Interviewer: The target is a DUF7661 domain-containing protein from Nitrospirota, possibly just one domain of it.

Target sequence: MSDLKAESLSFDVFGRMMQAKRIDGRWQLFLVGAEGKKRPVPDVSVPPHLSAEELLTFLDDLYHEFASPSHPSVRRC

Starting minibinder sequence: NLSPEERREVRRDVQEFVELTDDALAGLPPRQRRIAIRHRNVFRRFGDRMSVEDLNVIRRRFLRRPGVRTAEQLRERIRRARQ

Here is the predicted structure of the unmutated complex.
Amino acid sequence: MSDLKAESLSFDVFGRMMQAKRIDGRWQLFLVGAEGKKRPVPDVSVPPHLSAEELLTFLDDLYHEFASPSHPSVRRC
Amino acid sequence: NLSPEERREVRRDVQEFVELTDDALAGLPPRQRRIAIRHRNVFRRFGDRMSVEDLNVIRRRFLRRPGVRTAEQLRERIRRARQ
């Protein structure tokens, strides 16, 4: 089993579901809506070659303005 | 498409943000301080792996936040806090 088949990661970003997919050697971020429809996340560029843990940290830093007592940090799903 | 001048501006703004110390940021209101620390972390931790175009995308996102409309406004607040 290679990690290439598992190049899709899901994150709970302060209450919003995002999916990260590895496309052309870079992570691309998508919002996952109530209907399961995926839309690209605007106004973000993810650094190349991030591990899953680095991506978690990146998202937590980038979106921290949305932190709340019920959603204090970004979680991997 | 960034001009040579815009590329220099992006690099300068990011560098200035990276160089902000915790003491400099302590002069901000608590919520703004927490957010500014996280913005600084993005550039400190990941900036060396980003192109100027990528940095500008992130830079513009941070500059659109309430109370910080330009890098000049943030630098101005930090200068006042250092006095």

Designer: The structures and effects here all come from prediction, with no binding measured.

Interviewer: Would you keep the binder variant p.Val57Tyr or drop it?

Designer: Drop it; predicted binding suffers badly. Val57, in the binder's fourth helix, rests against the target's loop residues Asp43, Val44 and Ser45. With tyrosine, no reliable bound arrangement emerges. The ring is probably too bulky for that spot.

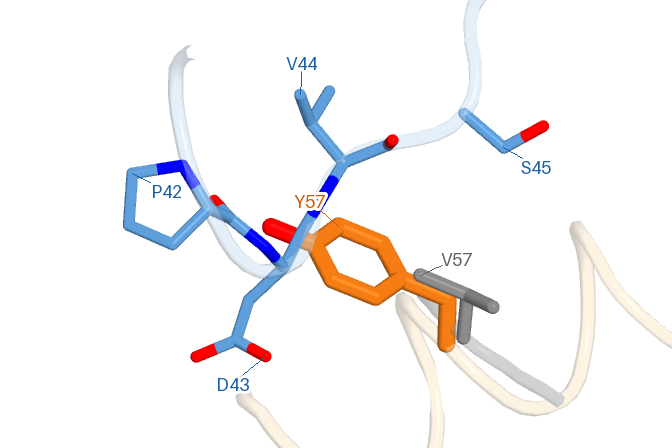
The p.Val57Tyr variant is laid onto the earlier pose near target Asp43, Val44 and Ser45, with the old side chain gray, the new one orange and target residues blue. In every panel, a dashed line is a polar contact in that particular model; the text follows the consensus of the predictions, so the two can differ.

Interviewer: Were the binder to carry p.Arg61Gln, how would it fare against the working design?

Designer: Likely far worse. Arg61, in the same helix, lies against the target's Leu62 and Tyr63, whereas glutamine only grazes target Asp43. The position may need a longer side chain, a positive charge, or both.

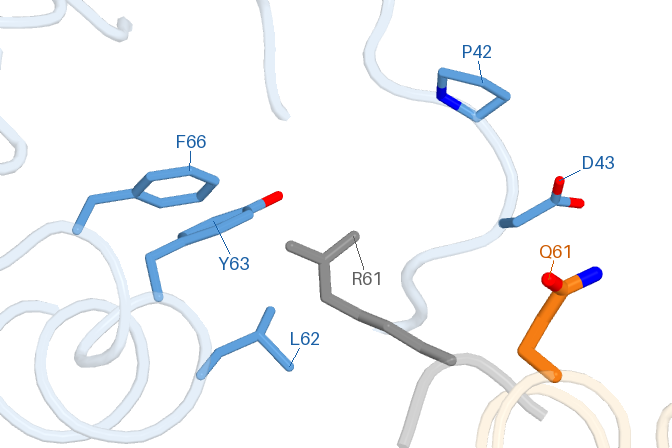
The p.Arg61Gln substitution is shown with target Asp43, Leu62, Tyr63 and Phe66.

Interviewer: Is it true, as my colleague thinks, that p.Ile58Val binds more poorly than the working design?

Designer: No, predicted binding is comparable. Both side chains reach the target's Leu62 from the fourth helix, so the extra carbon seems dispensable. Gains and losses elsewhere appear to balance, and Ile58 stays.

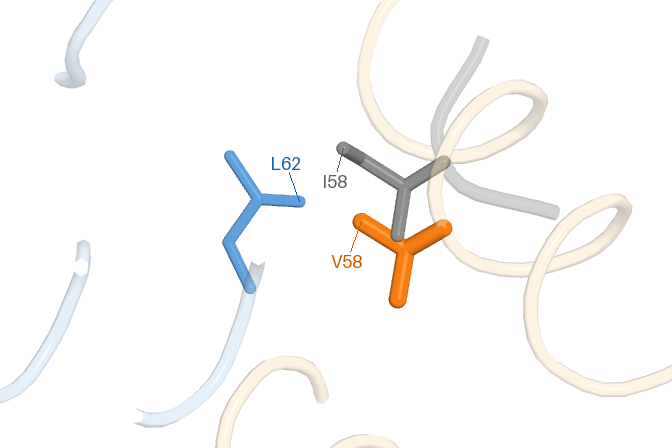
For p.Ile58Val, the old binder is laid onto the new pose beside target Leu62.

Interviewer: Does p.Val52Ile strengthen or weaken the complex?

Designer: It strengthens the modelled complex, so Ile52 enters the working design. Neither residue at this fourth-helix position keeps in touch with the target. Elsewhere, binder Arg61 replaces binder Arg65 as the salt-bridge partner of target Glu65, but that exchange doesn't clearly explain the gain.

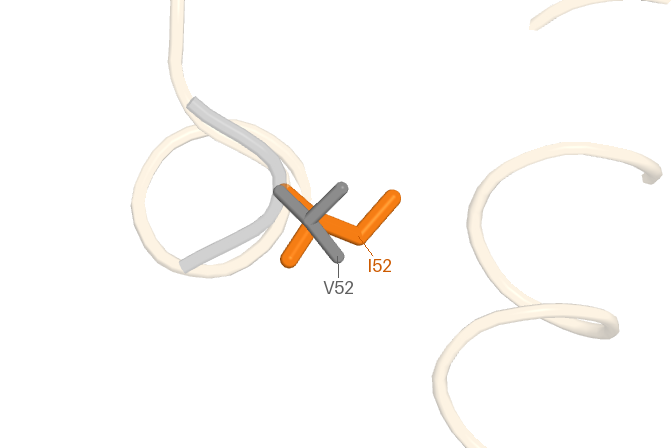
The p.Val52Ile substitution is shown with no target residue close enough to draw.

Interviewer: What's the verdict on p.Leu20Gln?

Designer: Unfavourable, with weaker predicted binding. This binder loop position has no lasting target contact either way. However, binder Phe62 leaves target Leu62, and binder Arg61 trades its salt bridge for a backbone hydrogen bond. Replacing a hydrophobic residue with a polar one may disturb the binder's own packing.

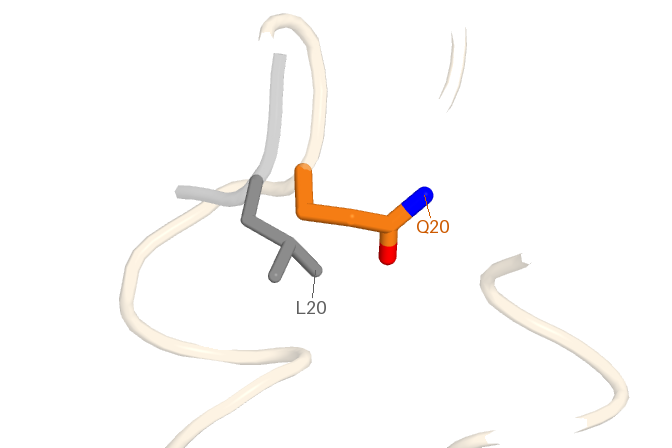
The p.Leu20Gln substitution appears without any target residue in range.

Interviewer: In which direction does p.Arg38Ile push binding?

Designer: Sharply downward, in the prediction. From the binder's third helix, Arg38 forms salt bridges with target Asp60 and Asp61 and leans on His64. Isoleucine instead presses against Leu62 and Glu65, while binder Arg31 and Ile35 lose hold of that glutamate. A branched side chain with no polar group seems ill suited to this acidic patch.

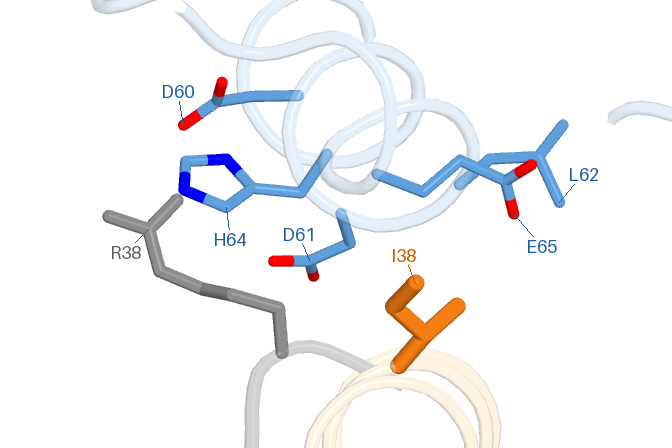
The p.Arg38Ile substitution is shown among target Asp60, Asp61, Leu62, His64 and Glu65.

Interviewer: Would you keep or drop p.Arg31Trp?

Designer: Drop it; binding is predicted to suffer. Arg31, also in the third helix, donates a hydrogen bond to the backbone of target Glu65. Tryptophan finds no steady partner, and binder Phe62 comes off target Leu62. New contacts from the binder's Val57, Arg61 and Arg65 apparently fail to compensate.

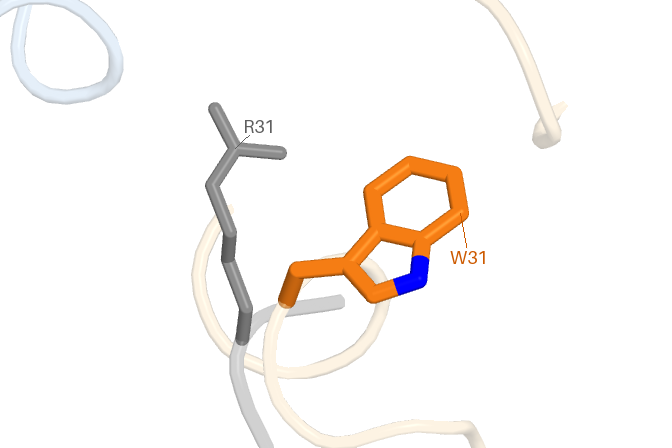
For p.Arg31Trp, the old binder is laid onto the new pose, with no target residue near enough to draw.

Interviewer: How would a binder carrying p.Arg45Phe fare?

Designer: Likely far worse than the working design. Arg45, further along the third helix, lies against target Thr57 and pairs with the negative charge of Asp61. With phenylalanine, the prediction cannot place the binder convincingly. A neutral ring cannot make that salt bridge, which plausibly helps anchor the helix.

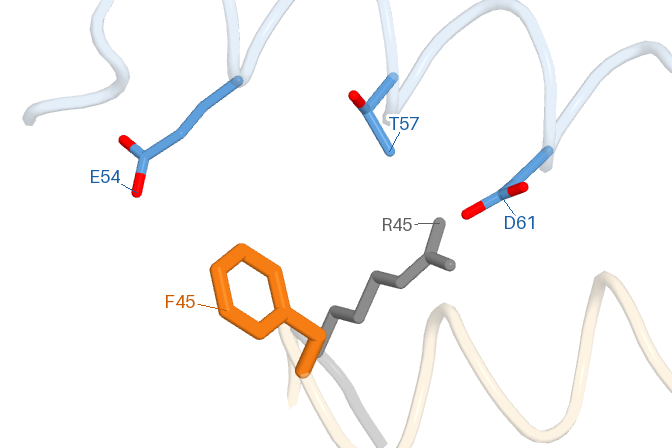
The p.Arg45Phe variant is laid onto the earlier pose beside target Glu54, Thr57 and Asp61.

Interviewer: My colleague thinks p.Arg61Lys binds more poorly than the working design. Is that so?

Designer: No, the two are predicted to bind about equally, and Arg61 stays. Lysine preserves the packing against target Leu62 and Tyr63 but gives up the salt bridge to Glu65. Set beside the glutamine variant, this suggests that a long, positive side chain matters more than that particular pairing.

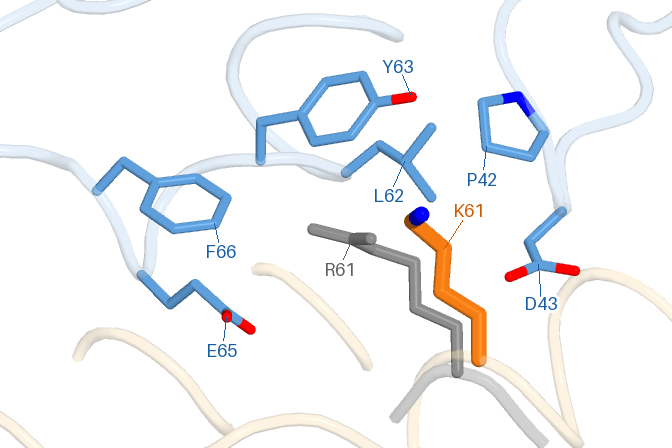
The p.Arg61Lys substitution is shown with target Asp43, Leu62, Tyr63, Glu65 and Phe66.

Interviewer: Does p.Val57Gln make the complex stronger or weaker?

Designer: Much weaker, as modelled. Glutamine hydrogen-bonds to target Ser45, including its backbone, but forfeits valine's packing against Asp43 and Val44. The binder's Arg61 salt bridge and Phe62 contact also go. Taken with tyrosine, this suggests the site prefers something compact and nonpolar, even over added hydrogen bonds.

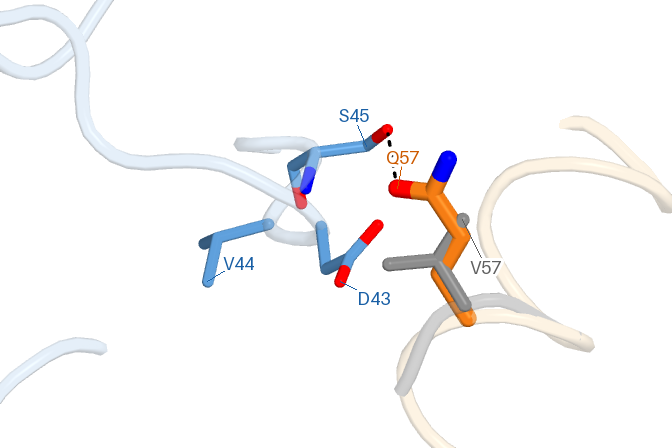
The p.Val57Gln substitution is shown against target Asp43, Val44 and Ser45.

Interviewer: And the verdict on p.Arg38Glu?

Designer: Strongly unfavourable for predicted binding. The salt bridges to target Asp60 and Asp61 vanish. Glutamate touches Leu62 and Glu65 and hydrogen-bonds to the latter's backbone, but the two negative charges sit close and probably repel. As with isoleucine, binder Arg31 and Ile35 lose contact with target Glu65.

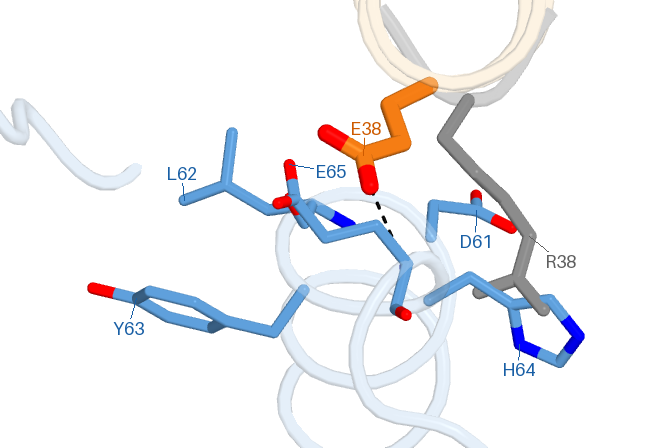
For p.Arg38Glu, the old binder is laid onto the new pose near target Asp61, Leu62, His64 and Glu65.

Interviewer: Which way does p.Arg38Ser push binding?

Designer: Upward, in the prediction, and Ser38 joins Ile52 in the working design. Serine also gives up arginine's salt bridges, but hydrogen-bonds to the backbone of target Asp61 and Glu65. Around it, the binder's Arg34, Asn41 and Val42 gain contacts with target Glu65, Asp61 and Leu62, respectively.

So lost salt bridges alone cannot explain the isoleucine and glutamate results. My inference is that a small, neutral, polar residue lets the helix settle closer, whereas those two crowd or repel the target.

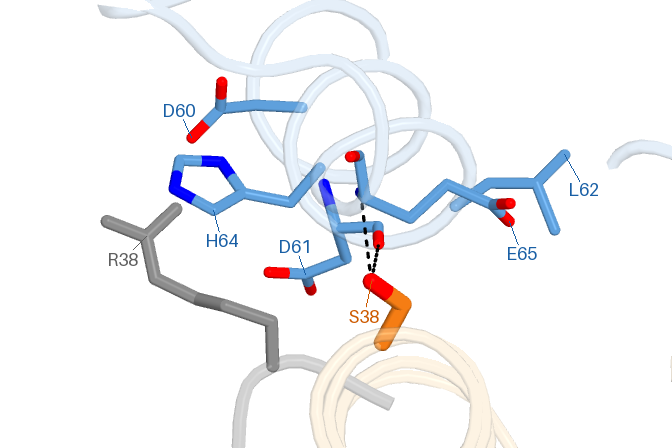
The p.Arg38Ser substitution is shown among target Asp60, Asp61, Leu62, His64 and Glu65.

Interviewer: Keep or drop p.Arg11Pro?

Designer: Either way; predicted binding hardly shifts, so Arg11 remains. The position is in the binder's first helix, with no sustained target contact before or after. Proline usually disrupts helices, so an unchanged interface is no assurance that the fold would tolerate it.

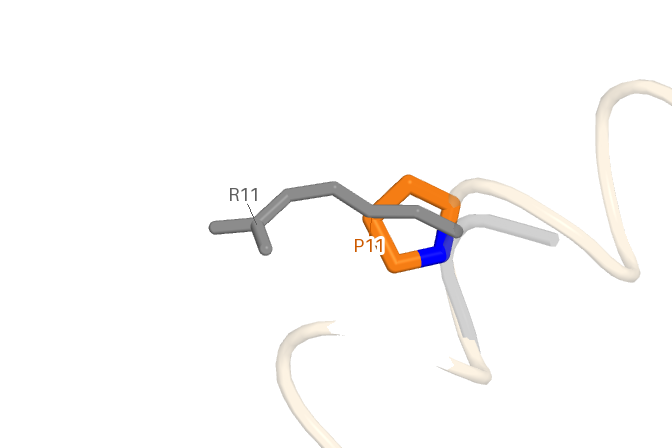
The p.Arg11Pro substitution is shown with no target residue within drawing distance.

Interviewer: Were the binder to carry p.Met50Gln, how would it compare?

Designer: Likely worse than the working design. Met50, in the loop between the third and fourth helices, sits against target Pro47. Glutamine retains that contact and adds a hydrogen bond to the backbone of target Ser45, while binder Ile58 moves from target Val44 to Phe58. The hydrophobic proline ring may simply suit methionine better than an amide.

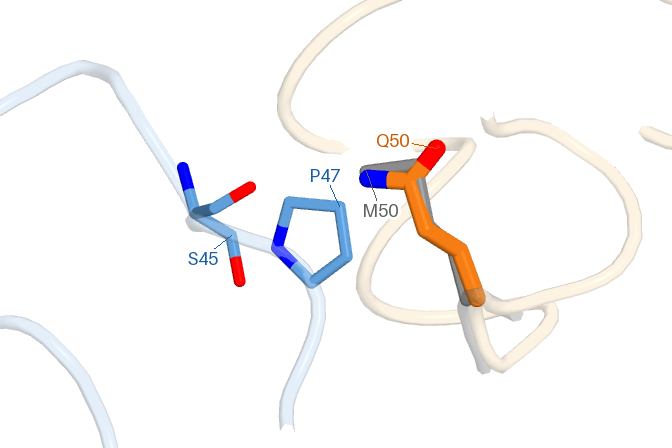
The p.Met50Gln substitution is shown beside target Ser45 and Pro47.

Interviewer: Is my colleague correct that p.His39Lys binds more poorly than the working design?

Designer: Yes, according to the prediction. His39, in the third helix, only brushes target Leu62 and Glu65. Lysine makes no persistent contact, despite the nearby negative charge, and binder Val42 loses its packing against target Phe58. Histidine may help seat the helix, though its light contacts leave that uncertain.

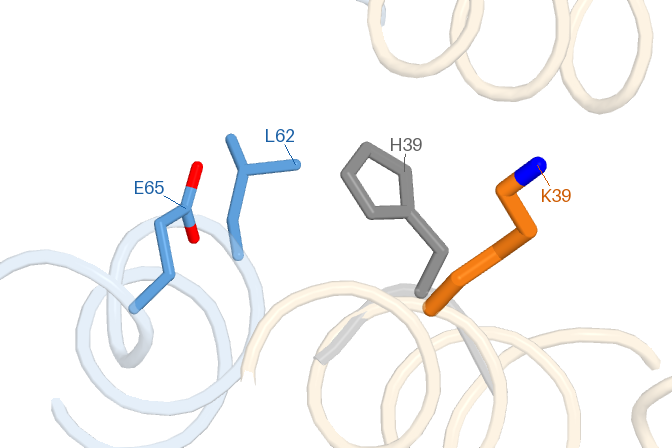
The p.His39Lys substitution is shown near target Leu62 and Glu65.

Interviewer: Does p.Ala36Phe strengthen or weaken the complex?

Designer: It strengthens the predicted complex, and Phe36 is carried forward. Neither residue at this third-helix position steadily touches the target. Binder Ser38 switches one backbone hydrogen bond from target Glu65 to Leu62. The ring might improve packing within the binder, but the contacts don't establish a cause.

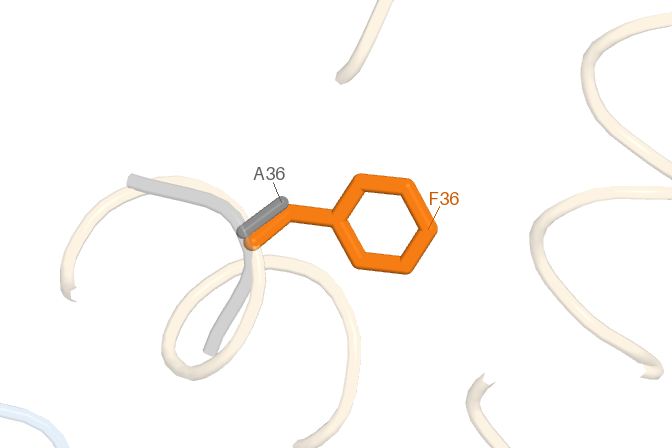
The p.Ala36Phe substitution appears with no target residue close enough to include.

Interviewer: Which design comes out best overall?

Designer: The one carrying p.Ala36Phe+p.Arg38Ser+p.Val52Ile. It is predicted to bind far better than the starting design, with a confidently modelled interface.

Final sequence: NLSPEERREVRRDVQEFVELTDDALAGLPPRQRRIFISHRNVFRRFGDRMSIEDLNVIRRRFLRRPGVRTAEQLRERIRRARQ

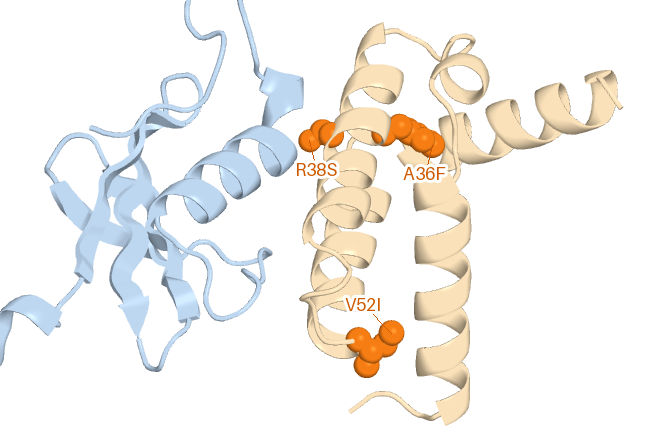
The whole final complex is shown with the target pale blue, the binder pale orange and the side chains that differ from the start as orange spheres.

Interviewer: What does this target want from a binder?

Designer: The predictions favor a hydrophobic centre bordered by complementary charges, presented by the binder's third and fourth helices. In the final model, binder Val42 and Phe46 share target Phe58, with Val42 also reaching Leu62 and Phe46 reaching Pro47 and Leu50. Binder Met50 covers target Pro47, and binder Val57 and Ile58 meet target Val44. Position 57 appears to need a compact nonpolar residue, while 58 tolerates valine.

Around that centre, binder Arg45, Arg49, Arg61 and Arg65 pair with target Asp61, Glu54, Asp43 and Glu65, respectively, and binder Asp54 pairs with target Arg26. The predictions favor keeping arginine at 45, a long positive side chain at 61 and histidine at 39. At 38, they favor a small hydrogen-bonding residue that reaches the target's backbone. Away from direct contact, they prefer Leu20, Phe36 and Ile52 in the binder, for less certain reasons.

They argue against aromatic replacements at binder positions 31, 45 and 57, isoleucine or glutamate at 38, and glutamine at 61. They also disfavor glutamine at 50 or 57, where extra hydrogen bonds do not appear to make up for losing a hydrophobic side chain.